# Design review: a minibinder for a Bacteroides hydrolase

The surface covered by the binder consisted of an exposed strand near the target's N-terminus, the loops at either end of it, and a hydrophobic patch on an adjacent helix. The target was 1,4-dihydroxy-2-naphthoyl-CoA hydrolase from Bacteroides, possibly a single domain of it, and the binder had 75 residues. All structures and changes in binding described here were computed, not measured.

Target sequence: MGNLGIQYTYASSGRIEAVMPVDKRTRQPFGILHGGATLALAETVAGMGSILICEPDEIIVGMQVSGNHLSSAHEGDTVRAVGTIIHKGRSSHVWNVDVFTSTDKLISSIRVVNSVLKKK

Starting binder: EEEIEYDDKNTYKFETYEKIGGVDFPVTIVYDKDDNDLALYLRDADSSGLSPEDIFRLFKKYKKKLLKKIKKKKN

Here is the predicted structure of the unmutated complex.
């Protein structure tokens, strides 16, 4: 978490937002945000979203992360992730996470599936 | 230190400051009565955000506080 600089700016029962800087921790050699860092941002954000809405006796475990890289973000920018829950089931949550540049350009749209398990 | 604003429609809005690490963060809490949904966000998000631990703690804190207010209003 702290290694990528992810910080939260909004939370509700079906929406969560965070920002992440594009710097040496997250960039590719050409100063472009690493696609893997974008997927990690989405999984982290959706995970927090699920944790906030799950019951005290439930555990959230990531199941799947998939998405499309649509455009680029460059070193020096801060990207913003917007997670919106599209399915809240008893055993799974499905989130859509869109990632934007500081100028609101959509760079990735990612689907995250979390499994919901009961604590022992 | 809490500031409470009511929206005549179906929204309860709550503005306050939270001290984290010696710094005051301007936090807005909005409750949508129709959706029974709590939203929490920073009013000045461009300068900073909350750690995972702090967003979790504050979200749960205000969810509990709001539920107490709803119960009092029913009684």
């Amino acid at each position: 978490m702290g290694n990528l600089g992810i910080q939260y700016t909004y939370a509700s029962s079906g929406r969560i937002e965070a920002v992440m800087p594009v710097d040496k921790r997250t960039r590719q050699p050409f100063g472009i945000l690493h696609g893997g860092a974008t997927l990690a941002l989405a999984e982290t954000v959706a995970g927090m979203g699920s944790i906030l809405i799950c019951e005290p006796d439930e555990i959230i475990v990531g199941m799947q992360v998939s998405g499309n890289h649509l455009s680029s973000a460059h070193e020096g920018d801060t990207v913003r992730a917007v997670g919106t829950i599209i399915h809240k089931g008893r055993s799974s949550h499905v989130w859509n996470v869109d990632v934007f540049t500081s100028t609101d350009k959509l760079i990735s749209s990612i689907r995250v599936v979390n499994s919901v398990l009961k604590k022992k | 230190e809490e500031e409470i604003e009511y929206d005549d429609k179906n929204t309860y809005k709550f503005e306050t400051y939270e001290k984290i690490g010696g710094v005051d963060f301007p936090v807005t809490i909005v409750y949508d009565k129709d959706d029974n949904d709590l939203a929490l966000y920073l009013r000045d998000a461009d300068s900073s955000g909350l750690s995972p631990e702090d967003i979790f703690r504050l979200f749960k804190k205000y969810k509990k506080k709001l539920l107490k207010k709803i119960k009092k209003k029913k009684n």

In the starting model, the binder's fourth strand paired with target T9 and A11, and the following loop hydrogen-bonded to Y8. The binder's first helix lay across target Y8, A11, M48, I51 and L52. Mutations always refer to the binder, and each candidate was built on and compared with the best design so far, the current lead.

## 1. L38Y/F56Y

With L38Y/F56Y, the target was predicted to be held far more weakly. Strand residue L38 had only grazed target A11, S12 and S13, while helix residue F56 rested on I51 and L52. The candidate could not be placed reliably, and neither tyrosine could be singled out as the cause.

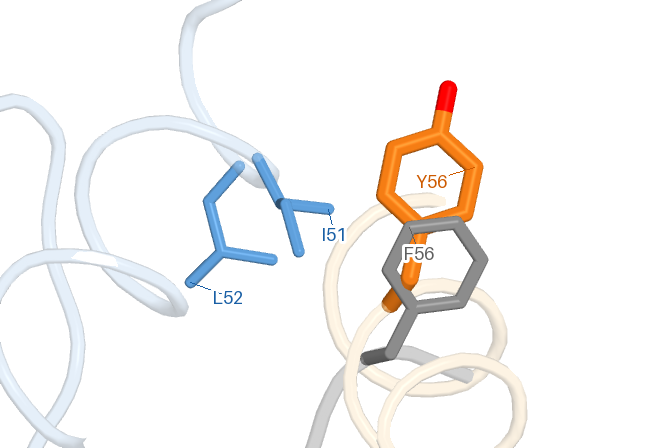
F56Y beside target I51 and L52, with the old side chain gray, the new one orange and the target's residues blue. Dashes in these pictures mark polar contacts in a single prediction; the text follows the consensus of the predictions, so the two can differ.

## 2. F59A

The F59A variant showed greatly reduced predicted binding. From the helix, F59 had covered target A11, S12 and L52; with alanine, no convincing complex formed. The large ring probably filled a space between the target's strand and helix that a methyl group could not.

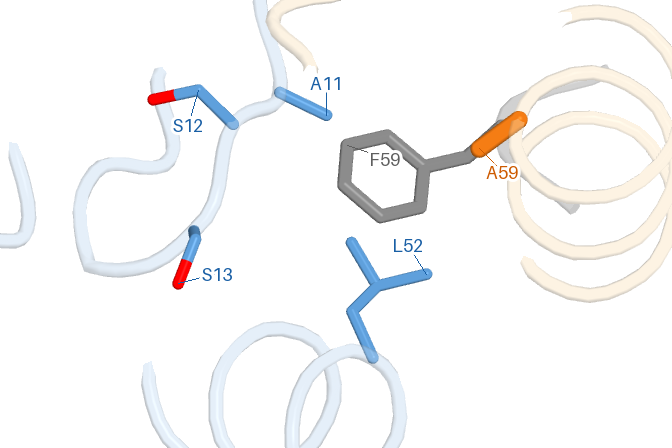
F59A with target A11, S12, S13 and L52.

## 3. L42V

Modelling indicated that L42V strengthened the interface. This strand position kept its backbone hydrogen bond to target T9, and binder S47 gained a contact with T78. Valine's preference for strands may have steadied the pairing. The candidate became the current lead.

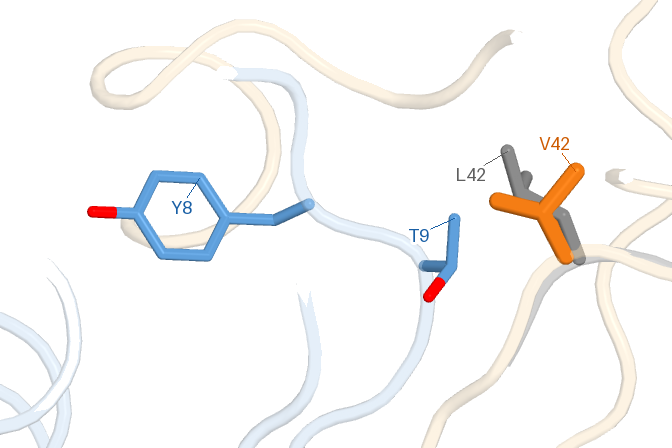
L42V next to target Y8 and T9.

## 4. Y41R/L50V

Under Y41R/L50V, computed binding was far worse. Strand residue Y41 had leaned on target Y10, and loop residue L50 had bonded backbone to backbone with Y8. The candidate's position on the target was too uncertain to show which contact suffered.

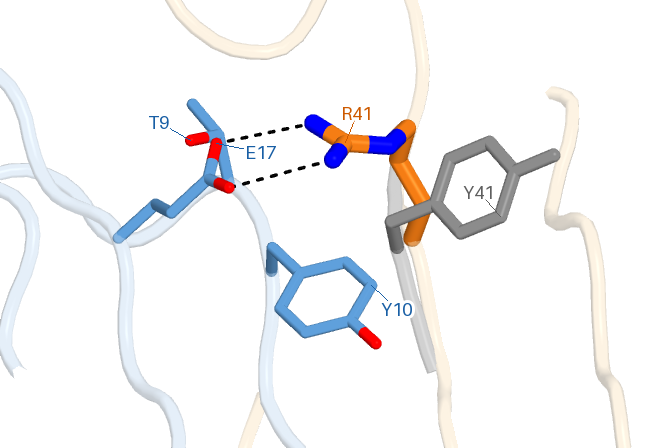
Y41R with target T9, Y10 and E17.

## 5. L40D

L40D was predicted to be a strongly affinity-reducing change. L40 had paired through its backbone with target A11, whereas the variant found no dependable binding mode. Aspartate is a poor strand former and costly to bury, either of which could have disrupted the pairing.

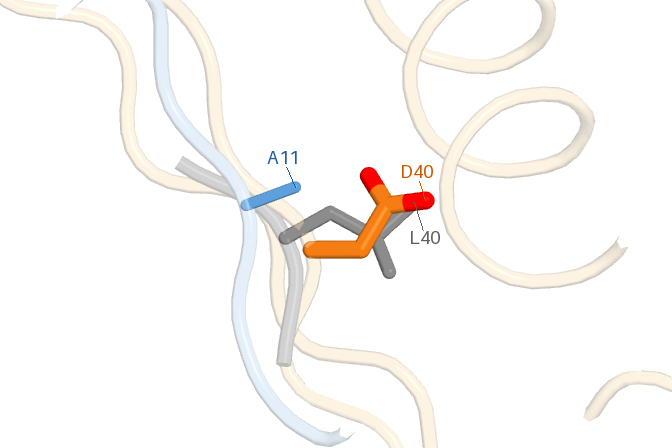
L40D near target A11, with the variant laid onto the earlier design's pose.

## 6. Y41D/S47I

Y41D/S47I lowered the expected affinity relative to the current lead. On the strand, D41 still touched target Y10, but in the loop I47 lost serine's contact with T78. Binder V42 and R43 gained contacts with T9, while A45 left T9 and G49 lost its backbone hydrogen bond to Q7. The loop appeared to have rearranged, though either mutation could have been responsible.

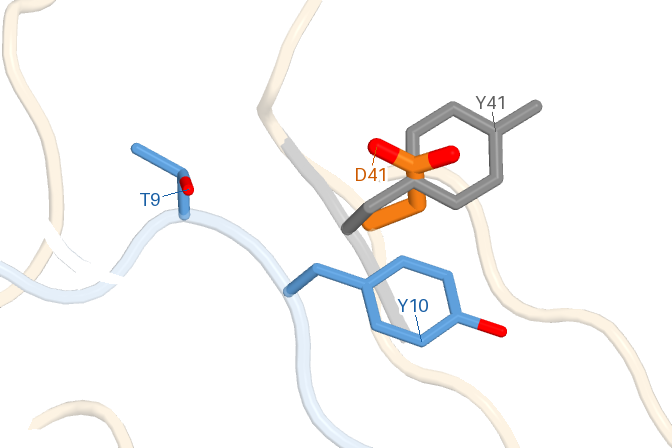
Y41D beside target T9 and Y10.

## 7. A39L/D46L

With A39L/D46L in place, the modelled hold on the target was much weaker. A39, on the strand, had sat against target Y10, and D46, in the loop, had merely brushed V19. No trustworthy complex emerged. Leucine may have crowded Y10, or losing aspartate may have unsettled the loop.

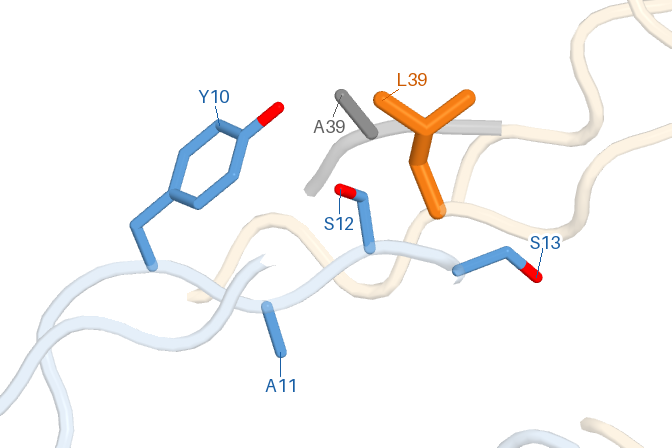
A39L with target Y10, A11, S12 and S13.

## 8. G49P

The G49P variant showed sharply reduced binding in the prediction. The loop glycine had hydrogen-bonded through its backbone to target Q7, and its replacement left the docking uncertain. Proline lacks an amide hydrogen and restricts backbone angles, so it probably could not follow the same path.

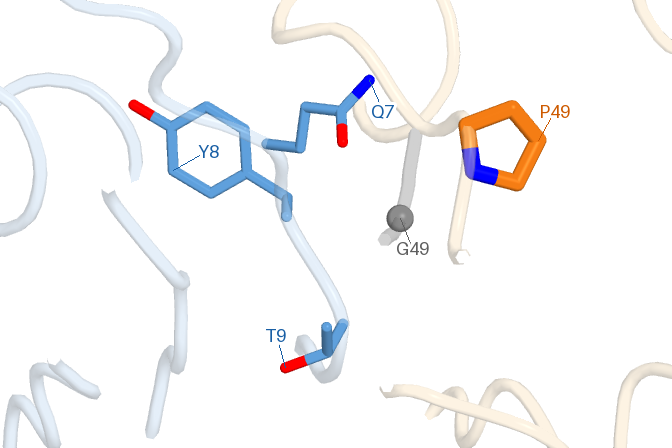
G49P near target Q7, Y8 and T9, with the variant laid onto the earlier design's pose.

## 9. S47L/F59L

The model indicated that S47L/F59L greatly weakened the interface. Loop residue S47 had touched target T78, and helix residue F59 had covered A11, S12 and L52; the variant had no reliable placement. This echoed both F59A and the candidate carrying S47I, so either site was a plausible cause.

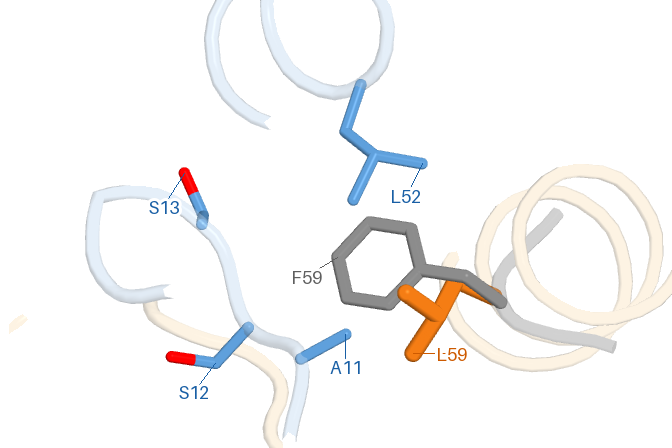
F59L with target A11, S12, S13 and L52.

## 10. D35T/S48E

Under D35T/S48E, predicted binding was better. Both positions lay in loops. Residue 35 had no persistent target contact before or after, and E48, like the serine, only skimmed Q7, T9 and V19. The contacts explained neither the gain nor which mutation supplied it. Both joined L42V in the current lead.

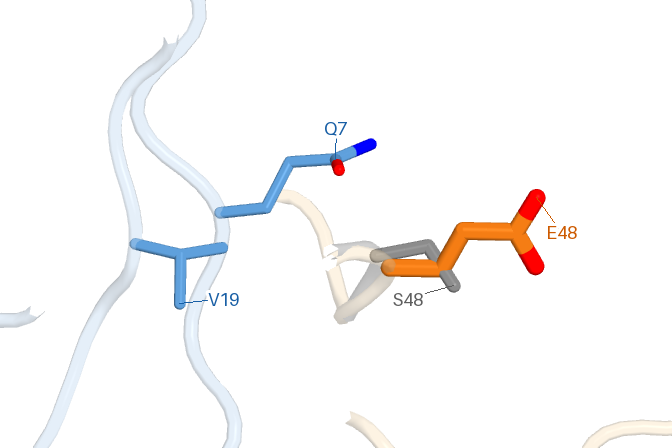
S48E near target Q7 and V19.

## 11. L50V

L50V was computed to reduce affinity severely. Leucine had formed the loop's backbone hydrogen bond with target Y8, but the valine variant could not be positioned with confidence. Branching next to the backbone may have distorted the loop. This mutation alone could have accounted for the outcome of Y41R/L50V.

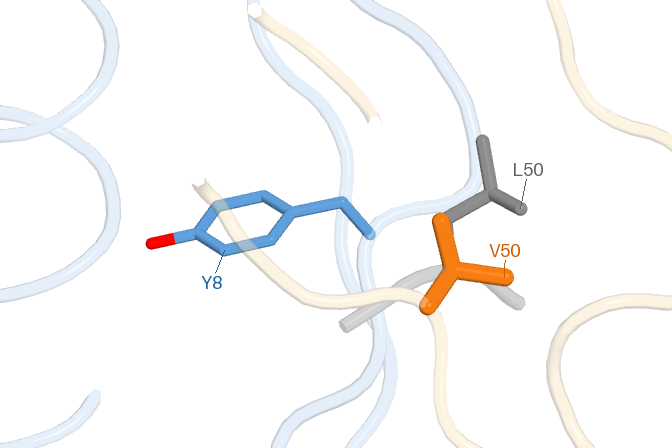
L50V beside target Y8.

## 12. A39G/L40M

Against the current lead, A39G/L40M lowered predicted affinity by a large margin. On the strand, M40 preserved the backbone bond to target A11, but G39 gave up alanine's packing against Y10 and only grazed Y10, A11 and S12. That pointed toward the glycine without isolating it.

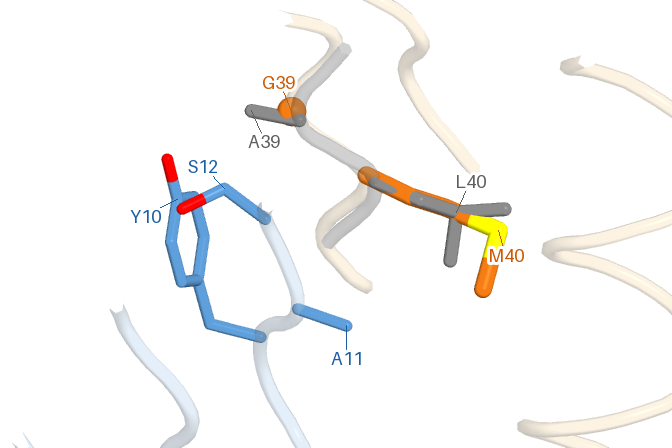
A39G and L40M with target Y10, A11 and S12.

## 13. Y41R/F56Y

With Y41R/F56Y, the target was expected to be held about equally tightly. Strand residue R41 stayed against target Y10 and added a salt bridge to E17, while helix residue Y56 remained on I51 and L52. Binder V42 gained packing on T9, but D37 lost its hydrogen bond to the S13 backbone. Gains and losses may have cancelled, and the current lead was retained.

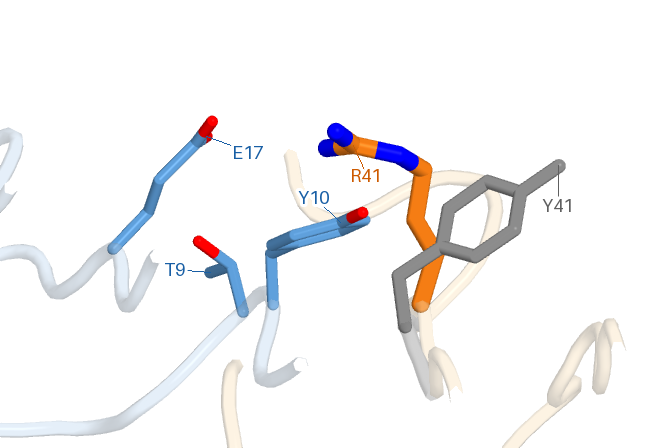
Y41R alongside target T9, Y10 and E17.

## 14. A39G

The A39G variant showed much poorer modelled binding. Close contact with target Y10 again gave way to a glancing approach to Y10, A11 and S12. Glycine thus sufficed for a large loss, probably by removing a snug methyl group and loosening the strand. The effect of L40M remained unknown.

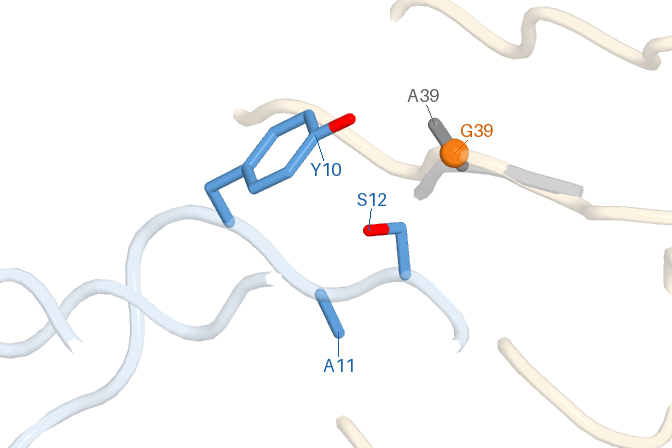
A39G beside target Y10, A11 and S12.

## 15. Y41R

According to the model, Y41R weakened the interface. Arginine again touched target Y10 and formed a salt bridge with E17, as binder V42 gained packing on T9 and D37 lost its bond to the S13 backbone. An exposed salt bridge may have been poor compensation for an aromatic ring on Y10. The contacts did not explain why the same changes were neutral alongside F56Y.

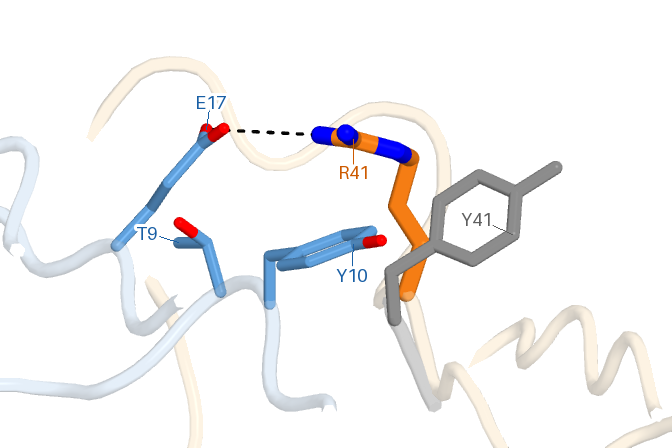
Y41R with target T9, Y10 and E17.

## 16. F56Y

Under F56Y, computed binding was essentially unaffected. Tyrosine lay on target I51 and L52 as phenylalanine had, suggesting that this helix position had room for a hydroxyl. That made L38Y the likelier cause of the loss in candidate 1, although the lead had since changed. F56 was kept.

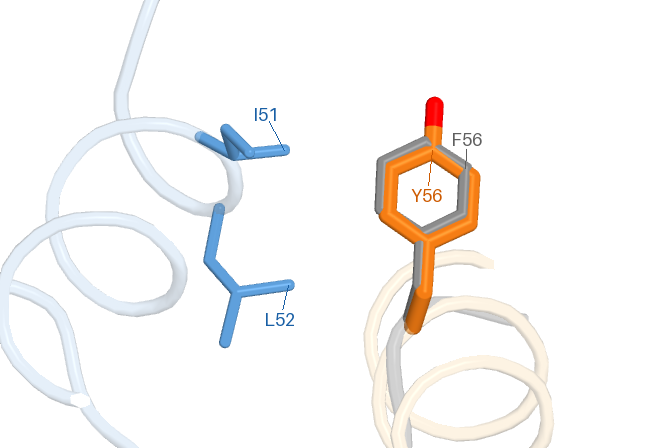
F56Y against target I51 and L52.

## 17. I55L

I55L was predicted to be roughly affinity-neutral. In the helix, leucine kept isoleucine's contacts with target Y8, A11 and M48 and also reached L52. The hydrophobic patch seemed to accept either shape, and the current lead was unchanged.

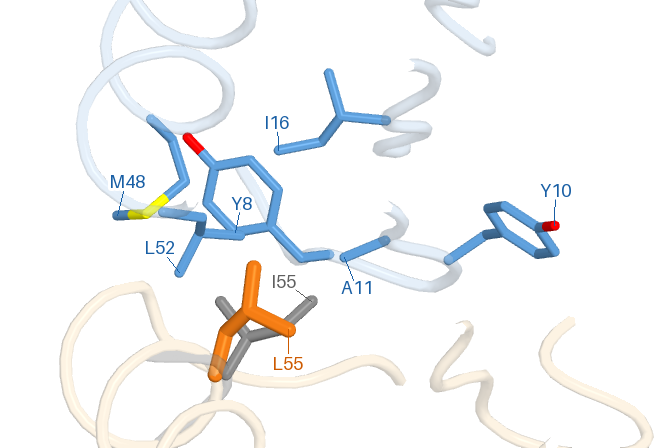
I55L among target Y8, Y10, A11, I16, M48 and L52.

## The resulting design and what the target favored

The best design carried D35T/L42V/S48E. Its predicted binding was far better than that of the starting binder, and its interface was modelled with confidence.

Final binder: EEEIEYDDKNTYKFETYEKIGGVDFPVTIVYDKDTNDLALYVRDADSEGLSPEDIFRLFKKYKKKLLKKIKKKKN

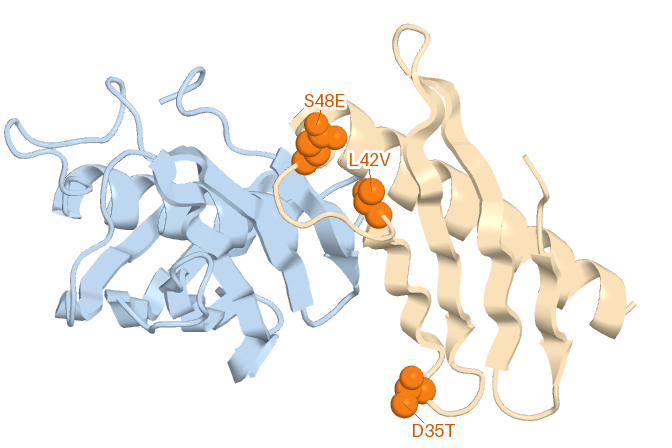
The whole final complex, with the target pale blue, the binder pale orange and side chains that differ from the start as orange spheres.

The predictions favored a binder that extended the target's sheet, with L40 paired to target A11 and V42 to T9. Beside target Y10, they favored alanine at binder position 39 and tyrosine at 41. In the loop, G49 and L50 secured target Q7 and Y8. T35 and E48 helped as a pair, for reasons that remained unclear.

On the helix, the models favored hydrophobic side chains: isoleucine or leucine at 55, phenylalanine or tyrosine at 56, and phenylalanine at 59. Binder D37 and K60 supplied hydrogen bonds to target S13 and L52, and P52 rested on Y8, but none of these three was varied.

The predictions argued against glycine at 39, aspartate at 40, proline at 49, valine at 50 and alanine at 59, and less firmly against a charge at 41. Tyrosine at 38, leucine at 39, 46 or 59, and bulky hydrophobes at 47 appeared only in unfavorable pairs, so they remained suspect without being individually ruled out.